Interviewer: The target is an MmcQ/YjbR family DNA-binding protein from the Terrabacteria group.

Target sequence: MSDPATARRLAASLPEAEDQSEPESLAIRLRGKLFAWSYLERVDGTGPRVPQLDVLAVQCAHEEKEALISARPDAFFTTEHYRGYPAVLVRLAEIDDDELRTLLVAAWRMRATKTMARQYADELD

Starting nanobody, numbered sequentially: QVQLVESGGGLVQAGGSLRLSCAASGFTVSKATMYWYRQAPGKEREWVAAIRRSEGKTEYADSVKGRFTISRDNAKNTVYLQMNSLKPEDTAVYYCYVLKSRIYWGQGTQVTVSA

Predicted starting complex, target first:
């Protein structure tokens, strides 16, 4: 099982990752663009969105997002807000650290240049 | 393309043993963490065992610790689940699972443990 501290450590450890997280809100970028961040939810439907640290948003191609949710709906989901956005919502307590790392590396690759992906391929194995 | 194929299931009496195999193709098993899950009738799929990438550290659900052993044979690109001291509660379809670029499940193999 994973948790927010582990998620931050794994994401921030990826090559050239930019950790702009706050104590209650994860935000990890590559080349200035988010690839992992805290899910924000409106508690009462009309109030301000607040971070849900046990749920991580991870950059994810739409086809892969649909496949993840179909295969493991206990761990992966989406909302109306995220429906058309290329990110999957991850319940950190429902996946382990290796699964989380695999997803984070995939998200990193979506923000990386081809040169970066080749440069770091062995490290990201 | 990634493919997982389970085999070795069957009917066995309580106290007996079975060895399940998961033959993998499209990736190298030692470079991925490999998992066994099971699903009993009317229940949700549950994790059983894992073998970690690289050094191959093994982990088990509490319900199977001491009775089940996960292992792998890198030359055959195959993961095994040795199941000893089987109980009727172990009756389930057993699935091999890996997360690469996406999640892959095998087709499952039925294990039935009679009282």
């Amino acid at each position: 099982m994973s948790d927010p501290a582990t998620a931050r450590r794994l994401a921030a450890s990826l090559p050239e990752a930019e950790d702009q997280s706050e104590p209650e809100s994860l935000a990890i970028r590559l080349r200035g663009k988010l690839f992992a961040w805290s899910y924000l939810e409106r508690v009462d439907g009309t109030g301000p969105r607040v971070p849900q640290l046990d749920v991580l948003a991870v950059q994810c191609a739409h086809e892969e997002k649909e496949a993840l949710i179909s295969a493991r709906p206990d761990a992966f989901f989406t909302t109306e807000h995220y429906r058309g956005y290329p990110a999957v919502l991850v319940r950190l307590a429902e996946i382990d650290d290796d699964e989380l790392r695999t997803l984070l590396v995939a998200a990193w690759r979506m923000r990386a240049t081809k040169t970066m992906a080749r440069q770091y391929a062995d490290e990201l194995d | 393309q990634v493919q997982l194929v389970e085999s070795g299931g069957g009917l066995v009496q309580a106290g007996g043993s079975l060895r399940l195999s998961c033959a993998a193709s499209g990736f190298t098993v030692s470079k991925a963490t490999m998992y066994w899950y099971r699903q009993a009738p009317g229940k949700e799929r549950e994790w059983v065992a894992a073998i970690r990438r690289s050094e191959g550290k093994t982990e088990y659900a509490d319900s199977v610790k001491g009775r089940f052993t996960i292992s792998r044979d890198n030359a055959k690109n195959t993961v095994y689940l040795q199941m000893n001291s089987l109980k009727p509660e172990d009756t389930a379809v057993y699935y091999c699972y890996v997360l690469k670029s996406r999640i892959y499940w095998g087709q499952g193999t039925q294990v039935t443990v009679s009282a």

Designer: All structures and binding outcomes here are computational estimates, not measurements.

Interviewer: Round one pairs p.Arg102His with p.Ile103Ala in the nanobody's CDR3. What happens?

Designer: The pair is far superior by the score and becomes the incumbent. His102 trades arginine's salt bridge to target Glu64 for packing against target Glu64 and Ala67. Ile103 lay against target Leu68, Ala71, Arg72 and Phe76, whereas alanine only grazes the first three. Binder Trp105 gains a hydrogen bond to the backbone of target Ala71, so smaller side chains may let the nanobody settle closer.

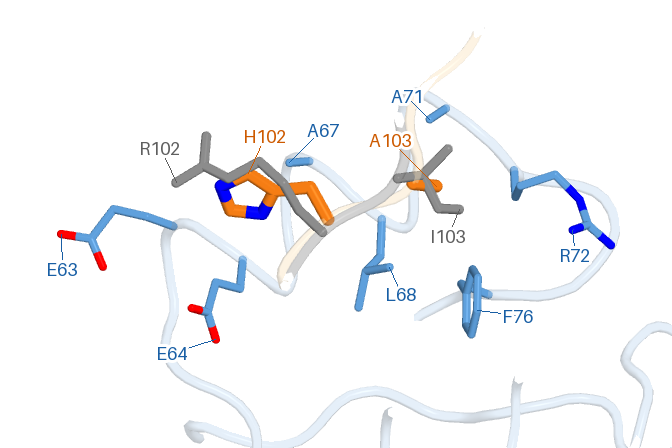
Mutations p.Arg102His and p.Ile103Ala near target Glu64, Leu68 and Ala71, with old side chains gray, new ones orange and target residues blue. These views use one predicted model apiece and draw its polar contacts as dashes; only those that persist from model to model count as bonds in the text.

Interviewer: What about p.Arg52Lys in CDR2, with p.Lys100Arg and p.His102Ser in CDR3?

Designer: Together they are predicted to boost binding, and all three carry forward. Ser102 hydrogen-bonds to the backbone of target Glu64 and Leu68, and binder Ser101 gains a hydrogen bond to that glutamate. Lys52 keeps the salt bridge to target Asp98 but loses the one to Asp96, while position 100 still just brushes target Thr102. The new hydrogen bonds may explain the gain, though no mutation is isolated.

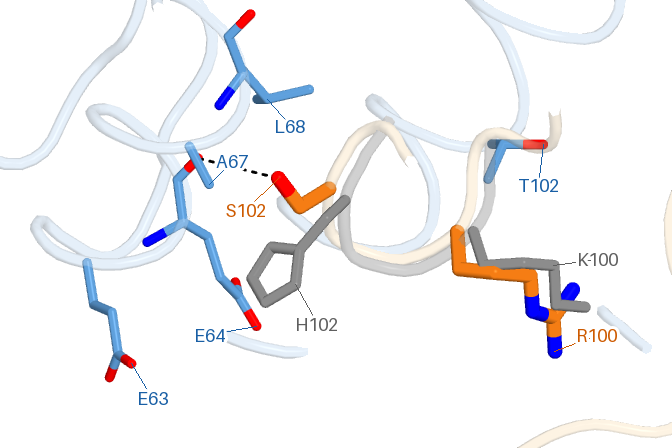
Mutations p.His102Ser and p.Lys100Arg with target Glu64, Leu68 and Thr102.

Interviewer: And p.Tyr97Phe, in CDR3?

Designer: It is expected to hurt badly. Tyrosine hydrogen-bonds to target Arg72 and Glu99 and rests against both. Phenylalanine, lacking the hydroxyl, touches target Ala71 instead, and the nanobody shifts. That hydroxyl seems to anchor the interface.

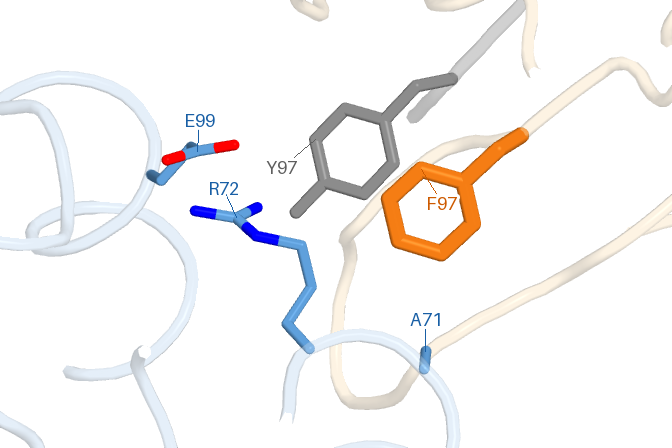
Mutation p.Tyr97Phe with target Ala71, Arg72 and Glu99.

Interviewer: How does p.Tyr35His in CDR1 fare with p.Ser102Ile?

Designer: It comes out behind in the prediction. His35 keeps the hydrogen bond to target Asp96 but loses tyrosine's packing there. Ile102 touches target Glu64 and Ala67, but has no hydroxyl and gives up serine's bonds to the target backbone. Binder Ser101 also lets go of target Glu64.

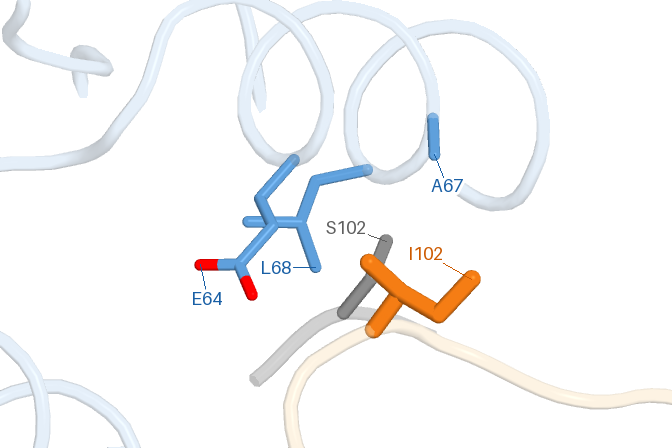
Mutation p.Ser102Ile with target Glu64, Ala67 and Leu68.

Interviewer: Next come p.Thr33Lys in CDR1, p.Tyr97Glu and p.Arg100Lys.

Designer: These are expected to reduce affinity sharply, and no reliable binding arrangement emerges. In the incumbent, Thr33 hydrogen-bonds to target Asp98 and Arg100 contributes little contact. Glu97 would replace tyrosine's bonds with a negative charge near target Glu99, a plausible problem, though the three effects cannot be separated.

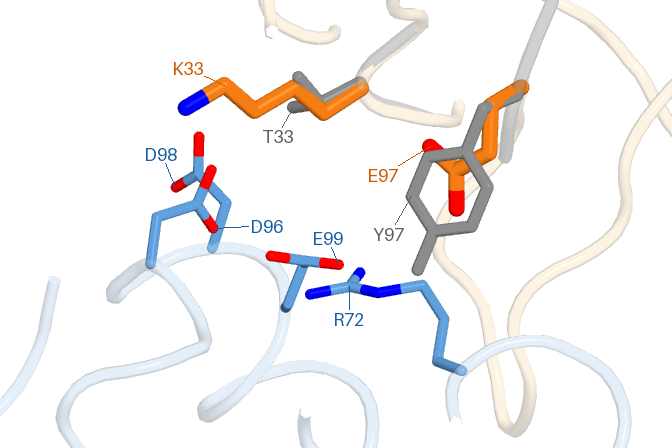
Mutations p.Tyr97Glu and p.Thr33Lys laid onto the incumbent's pose, with target Arg72, Asp96, Asp98 and Glu99.

Interviewer: What of p.Tyr35Phe, with p.Leu99Phe and p.Ser101Met in CDR3?

Designer: That variant is far inferior by the score. Phe99 adds target Leu68 to leucine's partners, target Phe76, Glu99, Thr102 and Leu103. But Phe35 cannot hydrogen-bond to target Asp96, Met101 loses serine's bond to target Glu64, and binder Lys31 loses its salt bridge to target Asp125. Extra hydrophobic contact apparently does not compensate.

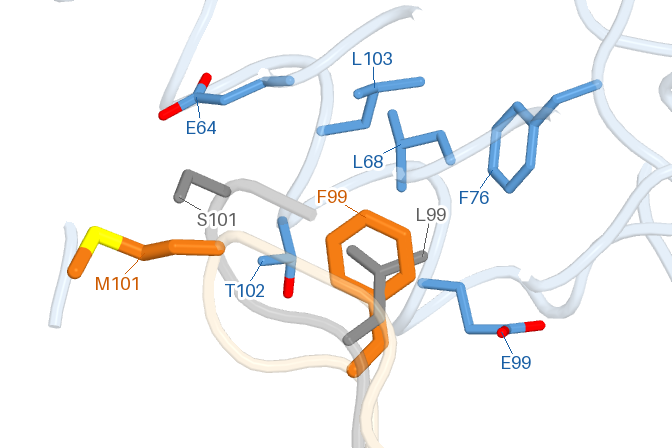
Mutations p.Leu99Phe and p.Ser101Met with target Glu64, Leu68, Phe76 and Leu103.

Interviewer: Suppose CDR3 takes p.Tyr97Leu, p.Ser102Asn and p.Ala103Gly.

Designer: Binding is predicted to diminish greatly, with no dependable placement on the target. Leucine cannot make tyrosine's hydrogen bonds, asparagine may not fit where serine meets the target backbone, and glycine could loosen the loop. Any of these might contribute.

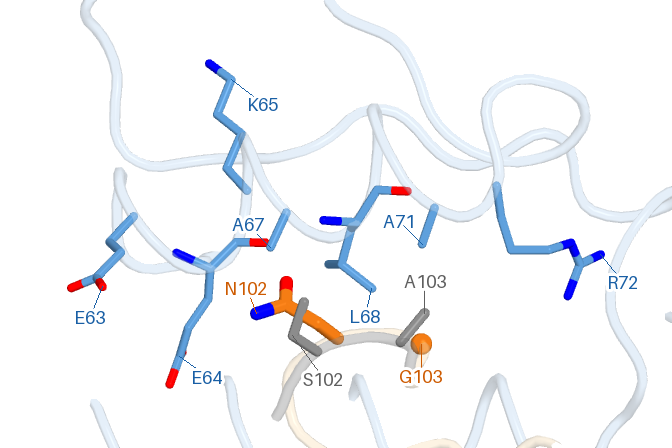
Mutations p.Ser102Asn and p.Ala103Gly laid onto the incumbent's pose, with target Glu64, Leu68 and Ala71.

Interviewer: And restoring the starting residues with p.Ser102Arg and p.Ala103Ile?

Designer: This falls far behind in the prediction, and the docking becomes uncertain. Two bulky residues replace small ones beside the target helix carrying Glu64 and Leu68. That fits round one's suggestion that this spot favors compact side chains.

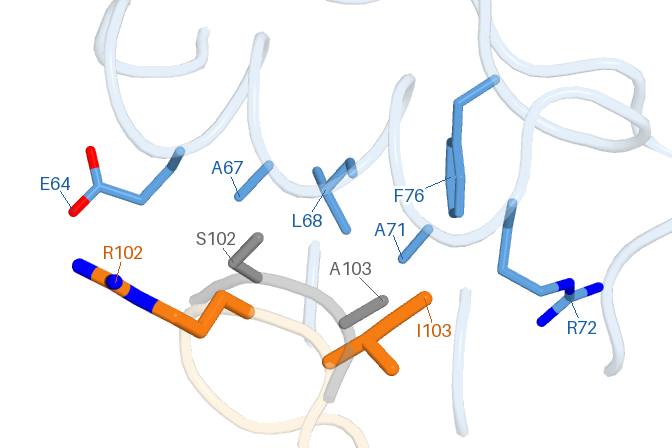
Mutations p.Ser102Arg and p.Ala103Ile with target Glu64, Leu68, Ala71 and Phe76.

Interviewer: What does p.Thr33Lys do alone?

Designer: It is expected to enhance affinity, and it joins the incumbent. Threonine hydrogen-bonded to target Asp98, while the longer, positive lysine forms salt bridges with both target Asp96 and Asp98. This seems to outweigh a few packing losses elsewhere, and suggests that round five's trouble came from its other mutations.

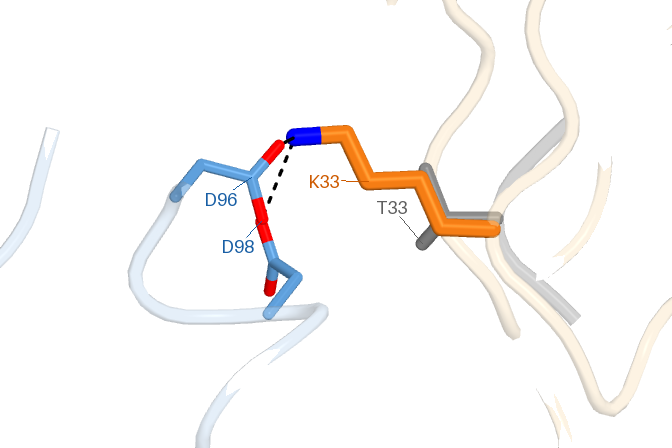
Mutation p.Thr33Lys with target Asp96 and Asp98.

Interviewer: How about p.Lys52Asn and p.Arg53Trp in CDR2, plus p.Ser101Met?

Designer: The trio is inferior by the score. Asn52 makes a hydrogen bond to target Asp98 in place of a salt bridge. Trp53 leans on that aspartate and removes arginine's like-charge approach to target Arg101, but forfeits a bond to the backbone of target Asp125. Met101 drops the bond to target Glu64, and binder Lys31 loses target Asp125. The polar losses probably add up.

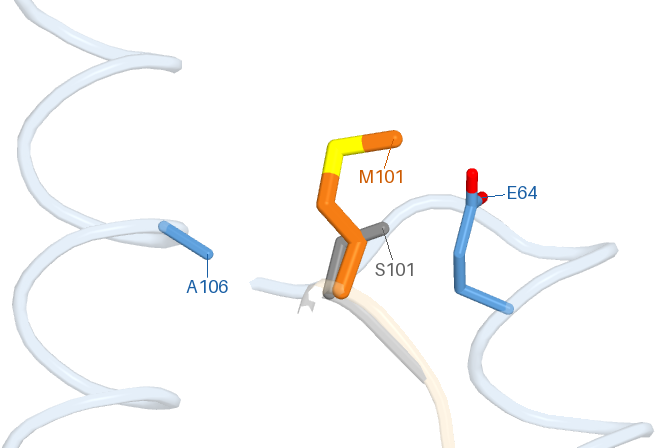
Mutation p.Ser101Met with target Glu64 and Ala106.

Interviewer: What follows from p.Tyr35Asn?

Designer: It is predicted to diminish binding substantially. Tyrosine bonded to target Asp96 and lay against target Glu99, while asparagine holds no lasting contact, presumably because it is too short. Binder Lys33 and Lys52 also lose their salt bridges to target Asp98.

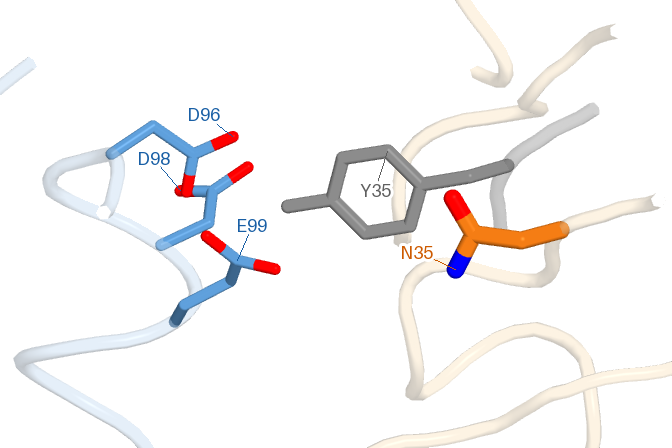
Mutation p.Tyr35Asn with target Asp96, Asp98 and Glu99.

Interviewer: Now take p.Tyr35Gly, p.Arg53Lys and p.Ser101Phe.

Designer: They are expected to hurt severely, leaving no trustworthy model of the complex. Glycine removes the side chain that reached target Asp96, lysine may not reproduce arginine's bond to target Asp125, and phenylalanine puts bulk where serine bonded to target Glu64.

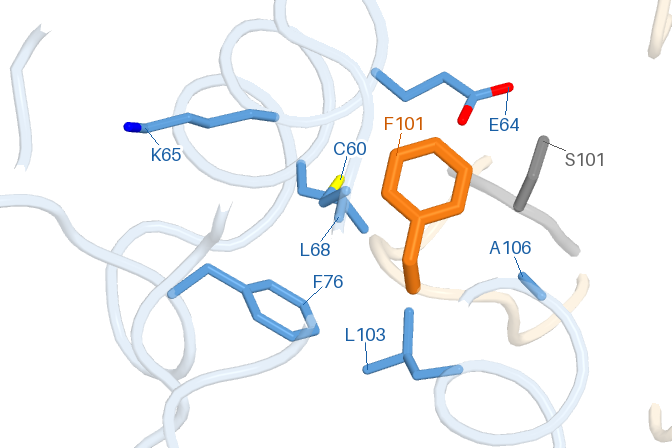
Mutation p.Ser101Phe laid onto the incumbent's pose, with target Glu64, Leu68 and Leu103.

Interviewer: And p.Leu99Met?

Designer: It comes out far behind in the prediction. Methionine keeps all of leucine's partners and adds target Leu68, so its own contacts don't explain the drop. Elsewhere, binder Lys33 loses target Asp98, and binder Tyr35 moves its hydrogen bond from target Asp96 to Glu99. Leucine's branched shape may keep those residues aligned.

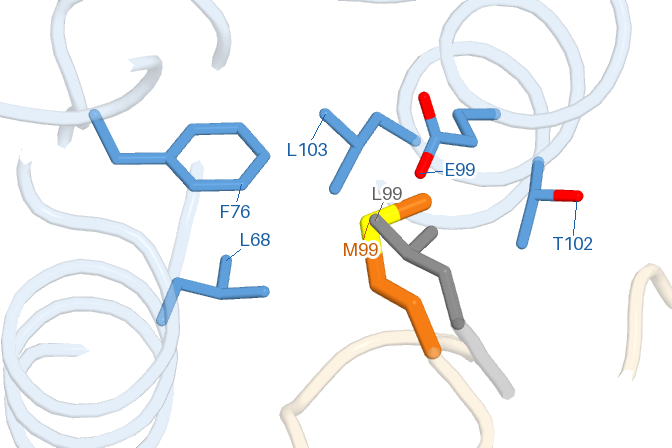
Mutation p.Leu99Met with target Leu68, Phe76, Glu99, Thr102 and Leu103.

Interviewer: What happens with p.Lys33Tyr, p.Tyr35Lys and p.Tyr97Arg?

Designer: Affinity is expected to be much reduced, and no convincing complex forms. The set removes Lys33's salt bridges and both hydrogen-bonding tyrosines, and Arg97 would sit near the like-charged target Arg72. Adding positive charge does not seem to be enough.

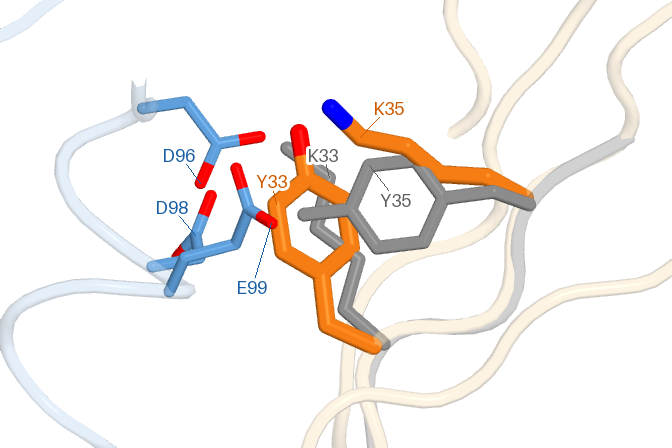
Mutations p.Lys33Tyr and p.Tyr35Lys laid onto the incumbent's pose, with target Asp96, Asp98 and Glu99.

Interviewer: How does p.Tyr97Asn compare?

Designer: By the score, it is far inferior. Asparagine keeps neither of tyrosine's bonds to target Arg72 and Glu99, nor any stable contact, and binder Lys33 and Tyr35 lose bonds to the target's aspartates. Taken with phenylalanine, this implies the position needs both reach and a polar tip.

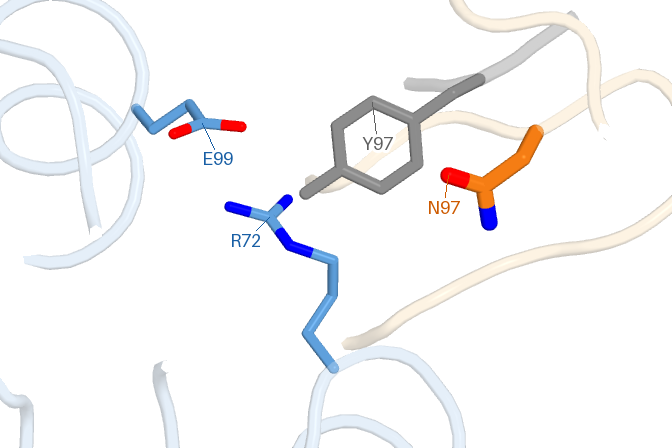
Mutation p.Tyr97Asn with target Arg72 and Glu99.

Interviewer: And p.Tyr35Trp with p.Ala103Gly?

Designer: The pair is expected to hurt considerably, and its position on the target is unresolved. Tryptophan is larger and lacks the hydroxyl suited to target Asp96, while glycine removes alanine's light contact with target Leu68, Ala71 and Arg72.

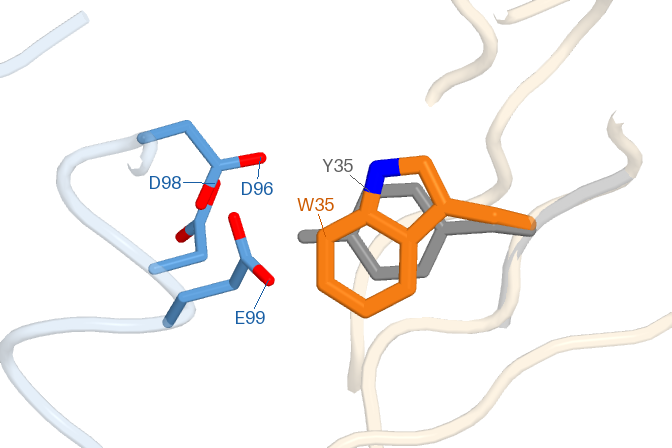
Mutation p.Tyr35Trp laid onto the incumbent's pose, with target Asp96, Asp98 and Glu99.

Interviewer: Which design is best overall?

Designer: Round nine's, which is far superior to the start by the score and has a confidently predicted interface. It carries p.Thr33Lys, p.Arg52Lys, p.Lys100Arg, p.Arg102Ser and p.Ile103Ala.

Final sequence: QVQLVESGGGLVQAGGSLRLSCAASGFTVSKAKMYWYRQAPGKEREWVAAIKRSEGKTEYADSVKGRFTISRDNAKNTVYLQMNSLKPEDTAVYYCYVLRSSAYWGQGTQVTVSA

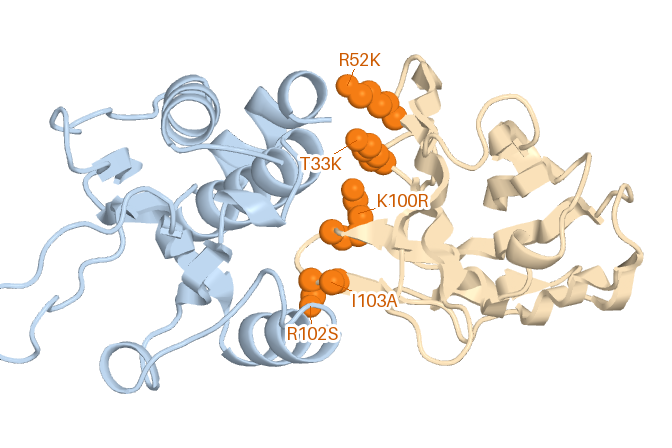
The whole final complex, target pale blue and binder pale orange, with side chains that differ from the start as orange spheres.

Interviewer: So what does this target want from a binder?

Designer: The predictions favor positive side chains at its acidic residues: binder Lys33 at target Asp96 and Asp98, Lys52 at target Asp98, and Lys31 at target Asp125. They favor tyrosine at binder position 35, bonding to target Asp96, and at 97, linking target Arg72 and Glu99. Binder Leu99 fits against target Phe76, Thr102 and Leu103. Along the target helix from Glu64 to Ala71, they favor small residues, with hydrogen-bonding serines at binder 101 and 102 and alanine at 103, while binder Trp105 bonds to that helix's backbone.

They disfavor replacing either tyrosine or that leucine, even conservatively. They also disfavor bulk at binder positions 101 to 103, though that evidence comes only from combined mutations.